Side-chain replacements in a minibinder against a Pseudomonadota transposase

The surface covered by this 79-residue minibinder combined a largely hydrophobic patch between helices, the edge of a sheet and a neighboring aromatic site flanked by basic residues. It belongs to a Pseudomonadota protein classed as "transposase and inactivated derivatives", possibly a single domain. Every structure and binding effect described here was computed, not measured.

Target sequence: MYFFTLVAFERRNIFCKPDFLSAFKTSIQEVRKQYPFKIIAWVQLPDHLHCILNFEQENHDFSKIWSIIKRKTTKLCPQYHLRDDDLSLSKVLRNEKGIFQRRFYEHLIRNEQDLYNHLNYMHFNPVKHNLVEKTKDWQYSTFHRYVKNGFYDENWGENMDLPHIEDWE

Starting binder: MRRRRFDLDDDGSPAYRMAKLVYKALKRTHPEFAREVERLGGDPSVETARAALEYLEKNDIDILDVYADYLSSDADDFL

The two are predicted to dock like this:
């Protein structure tokens, strides 16, 4: 079970655009058919995302899985490709189109308390970034499922603040 | 793991919320546990949460595997 942060190239605000979301969802669904994994939690923000994924023993090469998802999404989103003049020579030679940052943050979830802390951080993140006033108002979040499951009340995160964790962003 | 003391805070505490989810997950996936907790009335409570945690320890079940099975979502739920 791993916590991930993926970031848009140059923190471009493309991750919540309708055509990007459609391409990204399609790519994730296709890759999950070949490389099964469980999506424990997900929060999509305009310039980054947080997720918690659980991999089966045979599918623990998450760097490969993310690489495939990124390539499929990039092919489906030519409208967001940067021109070669806006990219480094190294990126042009690697056929990178300026959609995703190459590196991502990963953290192995160690125990129940660690899972709880990461769930709270990621579900509160849209409020922390001033995208919405209330956690329940962010559409692109597993928060609503967690309310239905009784993990959170619907007003969770109101009158709350969480510490900034630079490495998680 | 050391045996957890039953010092779950009130019904608003993080530890109680997590333990309640483990109870719901085990009741669904472990028929022997489901029969045992029926004697306790079967509703989520401090007693059923404690029973769930004791069941995990006794049977050497990883709590994270229980959460992974219970909390999983599809991409359509958030994208």
């Amino acid at each position: 079970m791993y916590f991930f942060t993926l970031v848009a190239f140059e923190r471009r605000n493309i991750f919540c655009k309708p055509d990007f979301l459609s391409a990204f969802k399609t790519s994730i669904q296709e890759v999950r058919k070949q490389y099964p994994f469980k999506i424990i939690a997900w929060v999509q923000l305009p310039d980054h995302l947080h997720c918690i994924l659980n991999f089966e023993q045979e599918n623990h090469d998450f760097s490969k899985i993310w690489s495939i998802i990124k390539r499929k999404t990039t092919k489906l989103c030519p409208q967001y490709h940067l021109r070669d003049d806006d990219l480094s020579l190294s990126k042009v030679l690697r056929n990178e189109k300026g959609i995703f940052q190459r590196r991502f943050y990963e953290h192995l979830i160690r125990n129940e308390q660690d899972l709880y802390n990461h769930l709270n951080y990621m579900h509160f993140n849209p409020v922390k970034h001033n995208l919405v006033e209330k956690t329940k108002d962010w559409q692109y979040s597993t928060f609503h499922r967690y309310v239905k499951n009784g993990f959170y009340d619907e007003n969770w995160g109101e009158n709350m603040d969480l510490p900034h964790i630079e490495d998680w962003e | 793991m050391r045996r957890r003391r039953f010092d779950l805070d009130d019904d608003g505490s993080p530890a109680y919320r997590m333990a309640k989810l483990v109870y719901k997950a085990l009741k669904r996936t472990h028929p022997e546990f489901a029969r045992e907790v029926e004697r306790l009335g079967g509703d989520p409570s401090v007693e059923t949460a404690r029973a769930a945690l004791e069941y995990l320890e006794k049977n050497d079940i990883d709590i994270l595997d229980v959460y992974a099975d219970y909390l999983s979502s599809d991409a359509d739920d958030f994208l």

Initially, binder helices 1 and 4 lay against the target's Glu112, Leu115, Tyr116 and Phe151, while the acidic C-terminal tail ran toward its Lys25, Trp42 and Arg145. Each variant was compared with its parent, the best design up to that point. Replaced residues are the binder's, and their contact partners are the target's.

1. Phe78Asp, in the tail, decreased predicted affinity. The ring had rested against Ile39, Trp42, Ser141 and Thr142, whereas aspartate kept only Thr142 and formed a salt bridge with Arg145. An ion pair was apparently a poor exchange for nonpolar contact.

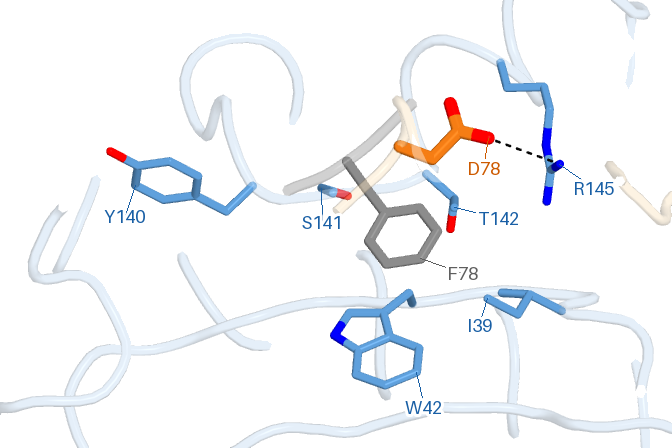
Phe78Asp near target Trp42, Thr142 and Arg145, with the old side chain gray, the new one orange and target residues blue. The close-ups each come from a single predicted structure, whose polar contacts are dashed; only those that persist from model to model count as bonds in the text.

2. Leu79Phe, at the C-terminus, left predicted affinity about the same. Phenylalanine retained leucine's contacts with Lys25 and Gln44 and added the target's Leu21, Phe24, Ile28 and Trp42. The contacts do not explain why this brought no gain.

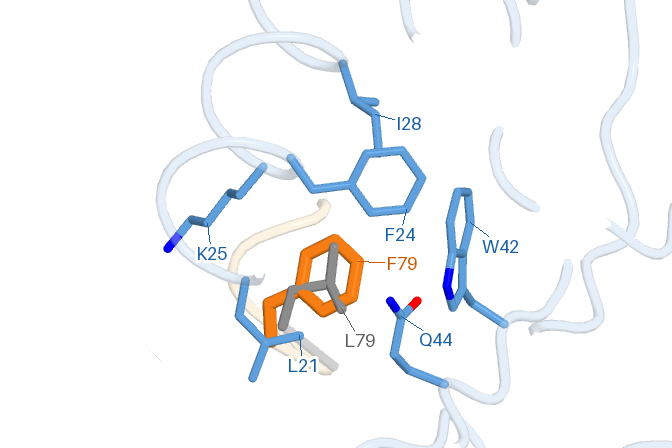
Leu79Phe with target Leu21, Phe24, Lys25, Ile28, Trp42 and Gln44.

3. Tyr67Phe, in helix 4, was predicted to strengthen binding and was carried forward. Tyrosine had touched Glu112 and Leu115; phenylalanine sat among Leu115, Leu119, Tyr146 and Phe151. Losing the hydroxyl probably let the ring settle into this hydrophobic patch without burying a polar group.

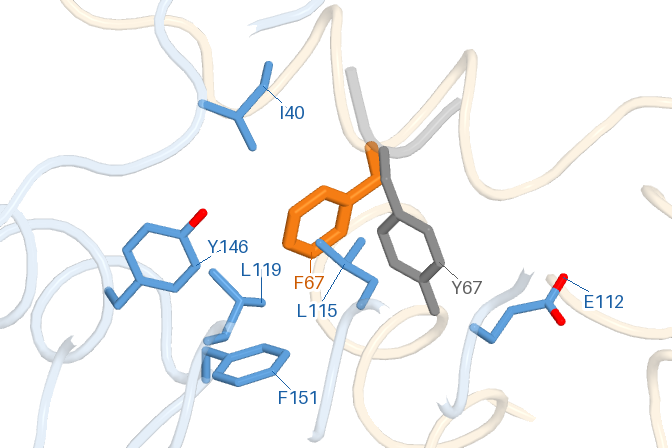
Tyr67Phe with target Glu112, Leu115, Leu119, Tyr146 and Phe151.

4. Arg17His, in helix 1, was predicted to be harmless but was not retained. Histidine stayed against Tyr116 and traded arginine's hydrogen bond to that residue for one to the Phe151 backbone, seemingly an even exchange.

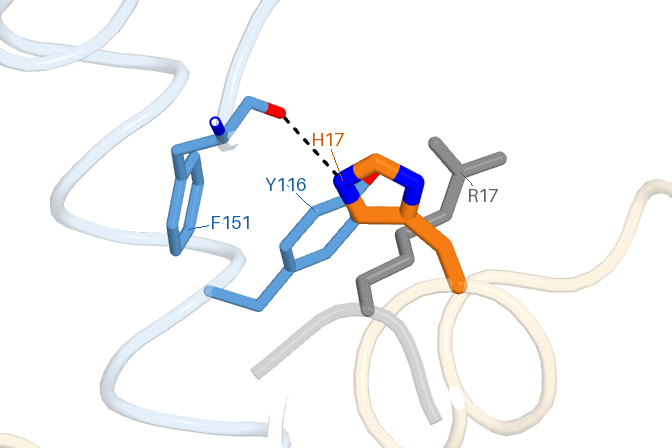
Arg17His with target Tyr116 and Phe151.

5. Met18Leu in helix 1, with Asp74Gln and Phe78Asp in the tail, was strongly disfavored by the calculation. The old side chains had engaged Leu115 and its neighbors, Arg32, and the Trp42 site, respectively. No reliable binding mode emerged, though the first variant made losing the ring a suspect.

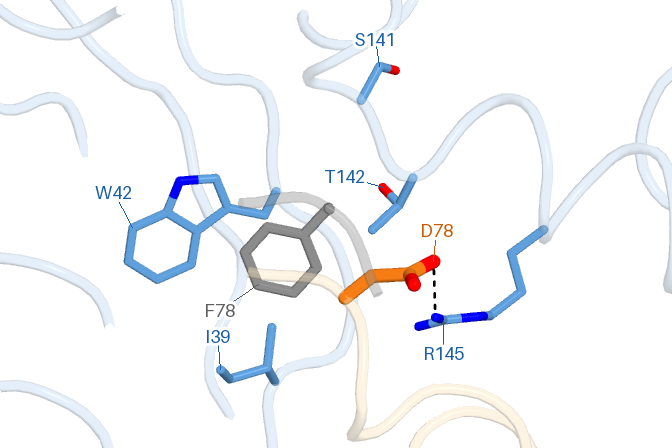
Phe78Asp with target Ile39, Trp42, Ser141, Thr142 and Arg145.

6. With Phe78Asp alone, now on the Phe67 parent, predicted affinity fell sharply. Aspartate again paired with Arg145 and left the Trp42 site, and helix 1 lost contacts too. This replacement could by itself have accounted for the previous result.

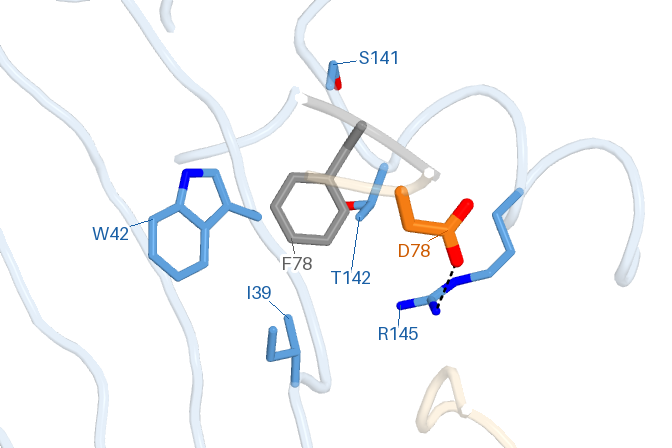
Phe78Asp with target Trp42, Thr142 and Arg145.

7. Met1Arg at the N-terminus, Leu71Met in helix 4 and Asp74Gln in the tail together increased predicted affinity, giving a new parent. Position 1 made no lasting contact before or after. Met71 kept leucine's contacts with Tyr146 and Asn149, and Gln74 gave up aspartate's salt bridge with Arg32. Both now lay against Arg145 and formed backbone hydrogen bonds with it, while binder Asp76 gained a salt bridge there. This regrouping plausibly helped, but no single replacement could be credited.

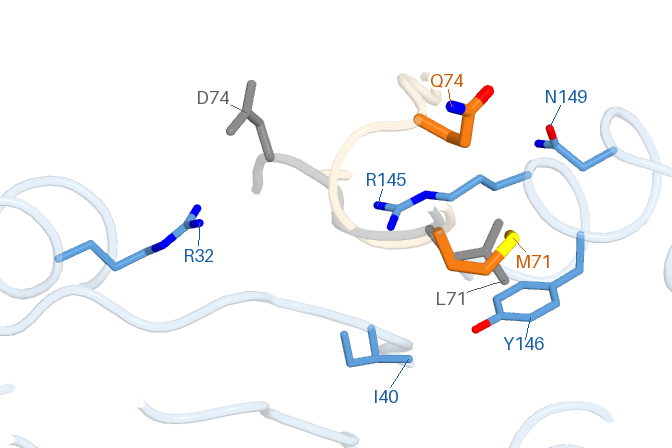
Leu71Met and Asp74Gln with target Arg32, Arg145, Tyr146 and Asn149.

8. Leu64Ile in helix 4, plus Gln74Tyr and Ala75Ser in the tail, hardly changed predicted affinity. Isoleucine exchanged Leu115 for the target's Met1, and tyrosine stayed against Arg145 and Asn149, hydrogen bonding to the latter instead of the former. Position 75 remained peripheral, and the parent stayed.

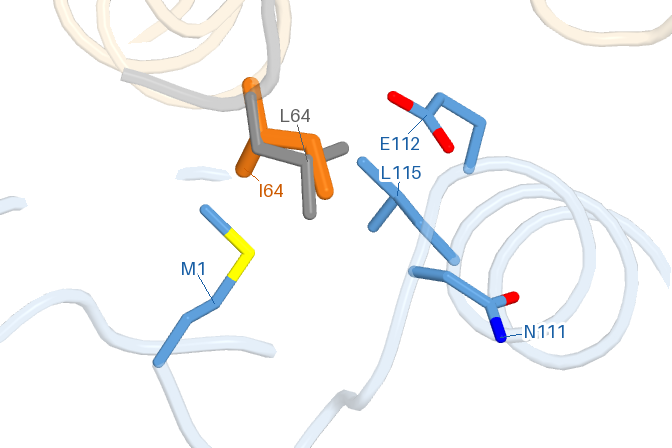
Leu64Ile with target Met1, Asn111, Glu112 and Leu115.

9. Phe6Tyr in the N-terminal loop, combined with Phe78Asp and Leu79Phe, was neutral in the calculation and was not kept. Tyr6 only grazed Glu112. Asp78 again left Trp42, but Phe79 took over the old ring's contacts with Trp42, Gln44 and Tyr140. This suggested that either tail position could supply the aromatic group.

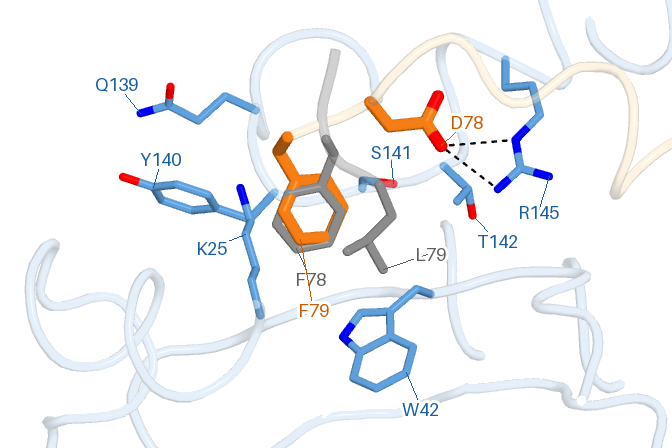
Phe78Asp and Leu79Phe with target Lys25, Trp42, Tyr140 and Arg145.

10. Predicted affinity rose with Arg17Lys and Met18Leu in helix 1 and Ala68Gly in helix 4, and this variant became the parent. Lysine stayed against Tyr116 without arginine's hydrogen bonds. Leucine added Phe151 to methionine's contacts with Glu112 and Leu115. Glycine largely released Ile40, which binder Ser72 now touched. A better nonpolar fit may have contributed, although the effects were not separated.

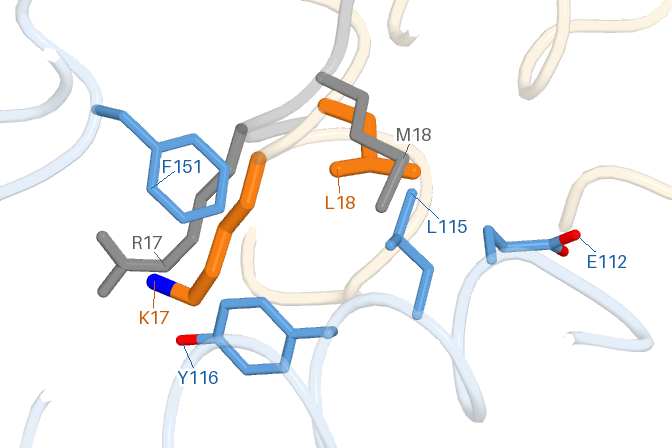
Met18Leu and Arg17Lys with target Glu112, Leu115, Tyr116 and Phe151.

11. Pro14Thr in helix 1, Tyr70Ser in helix 4 and Gln74Thr in the tail were predicted to weaken binding greatly. Thr14 preserved proline's contacts and added a hydrogen bond to Gln113. However, Ser70 lost Asn149, and Thr74 lost both Asn149 and Arg145. These shorter side chains probably could not reach that edge of the site.

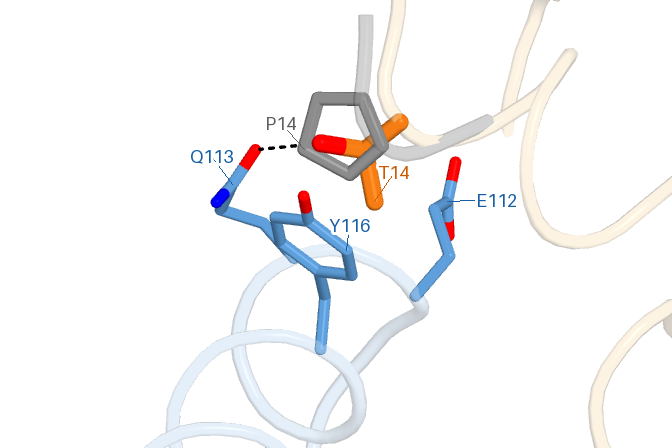
Pro14Thr with target Glu112, Gln113 and Tyr116.

12. The calculation strongly disfavored Leu21Lys in helix 1 combined with Phe67Met in helix 4 and Asp77Ser in the tail. The binder shifted, pulling its Pro14 off the target. Met67 merely brushed the patch that the ring had filled, and Lys21 traded Asn149 for Tyr116 while placing a charge near Phe151. New hydrogen bonds from Ser77 to Arg145 evidently did not compensate.

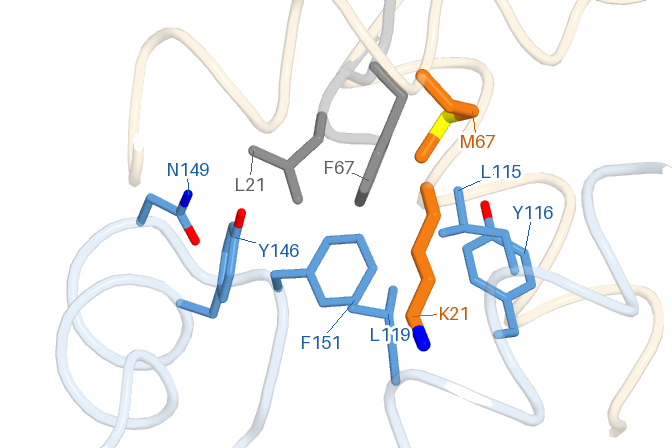
Phe67Met and Leu21Lys with target Leu115, Tyr116, Leu119, Tyr146 and Phe151.

13. Pro14Ile and Leu18Asn in helix 1, with Ile63Val in helix 4, caused a large drop in predicted affinity. The binder could not be placed with confidence. Pro14 had lain against Tyr116, and Ile63 had scarcely reached Glu112. A polar amide where Leu18 had met Leu115 and Phe151 was a plausible, unproven cause.

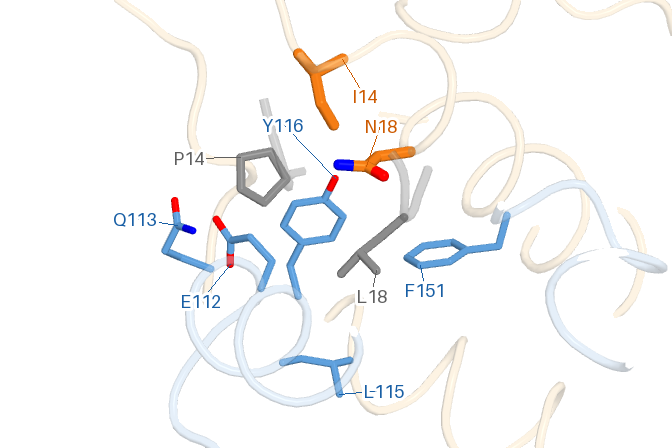
Leu18Asn and Pro14Ile, laid onto the parent's pose, with target Glu112, Leu115, Tyr116 and Phe151.

14. Gly68Ile and Ser72Glu in helix 4, with Phe78Glu in the tail, were predicted to be very harmful. Ile68 pressed against Ile40, and Glu72 left it while gaining a salt bridge with Arg32. Glu78 abandoned Trp42 for Arg145, as aspartate had. That was the likeliest cost, though added bulk may also have displaced helix 4, since binder Phe67 lost Leu119.

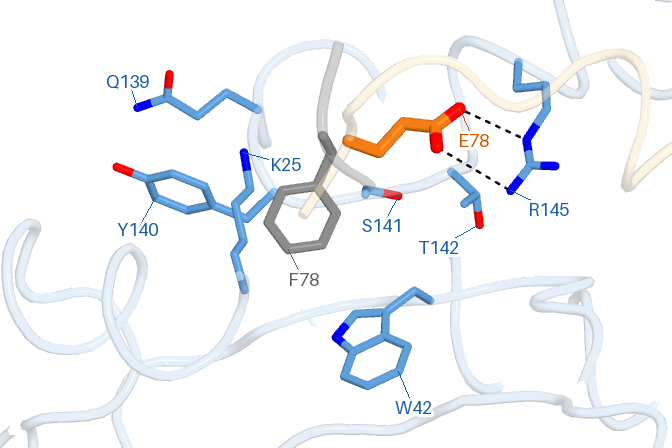
Phe78Glu with target Lys25, Trp42, Tyr140 and Arg145.

15. Predicted affinity fell steeply with Pro14Trp and Lys17Phe in helix 1 and Phe78Met in the tail. Trp14 lost Gln113, Phe17 left Tyr116, and Met78 kept Trp42 but not Lys25 or Gln44. Oversized rings on helix 1 and a less complete fit at 78 could each have contributed.

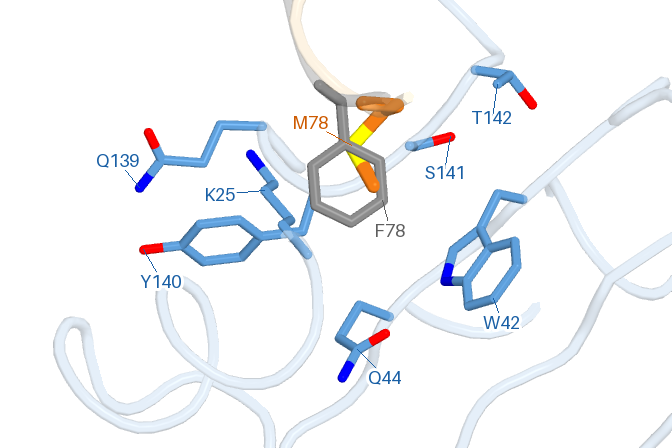
Phe78Met with target Lys25, Trp42, Gln44 and Tyr140.

16. Leu21Pro in helix 1, Tyr70Phe in helix 4 and Phe78Tyr in the tail had little effect on predicted affinity and were not adopted. Proline kept leucine's contacts with Asn149 and Phe151, Phe70 touched Asn149 without the former hydrogen bond, and Tyr78 stayed against Lys25 and Trp42. Retaining the rings apparently mattered more than their hydroxyls.

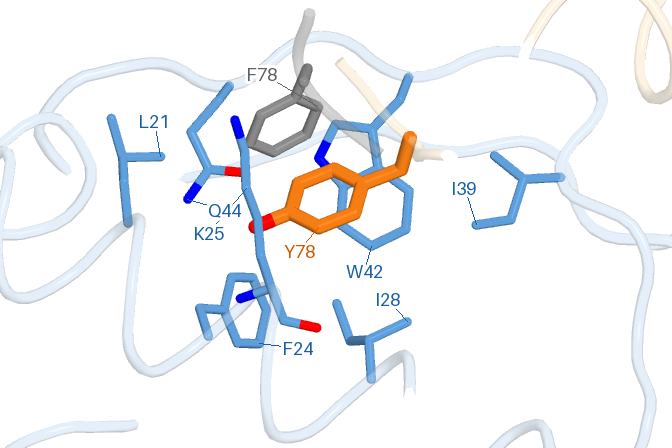
Phe78Tyr, with the parent laid onto the new pose, near target Lys25, Trp42 and Gln44.

17. Tyr70Arg, in helix 4, decreased predicted affinity. Arginine still hydrogen bonded to Asn149 but brought its positive charge close to Arg145, and binder Gln74 lost its backbone hydrogen bond there. Repulsion was a reasonable explanation.

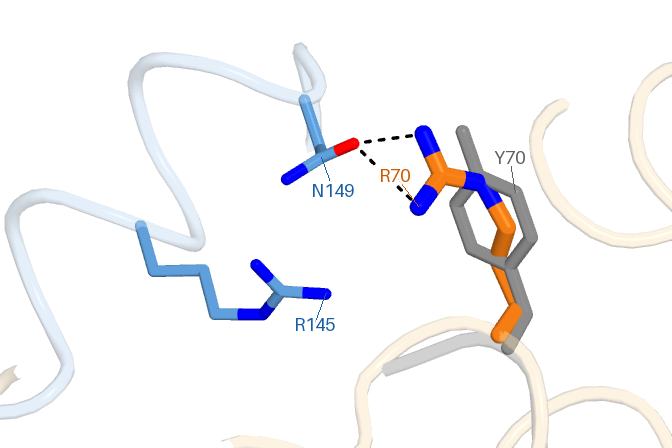
Tyr70Arg with target Arg145 and Asn149.

The best design was variant 10, carrying Met1Arg, Arg17Lys, Met18Leu, Tyr67Phe, Ala68Gly, Leu71Met and Asp74Gln. Its interface was modelled with confidence, and its predicted affinity was far above that of the start.

Final binder: RRRRRFDLDDDGSPAYKLAKLVYKALKRTHPEFAREVERLGGDPSVETARAALEYLEKNDIDILDVFGDYMSSQADDFL

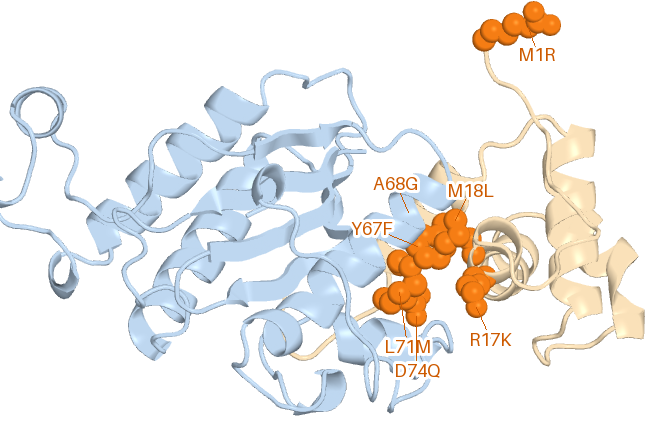
The final complex, with the target pale blue, the binder pale orange and side chains that differ from the start as orange spheres.

The predictions favored two hydrophobic anchors on this target. One was binder Phe67, supported by Leu18, in the patch formed by target Leu115, Leu119, Tyr146 and Phe151. The other was an aromatic ring against target Trp42, supplied from position 78 or, in one variant, 79. Between them, target Arg145 and Asn149 suited an uncharged ring at binder position 70, long neutral side chains at 71 and 74, and a salt bridge from Asp76.

The calculation disfavored a hydroxyl on the ring at 67, arginine at 70, and an acid at 78 without a ring to take its place. Less certainly, because they appeared only in combinations, it argued against polar residues at 18 and 21, bulky ones at 14, 17 and 68, and short ones at 70 and 74.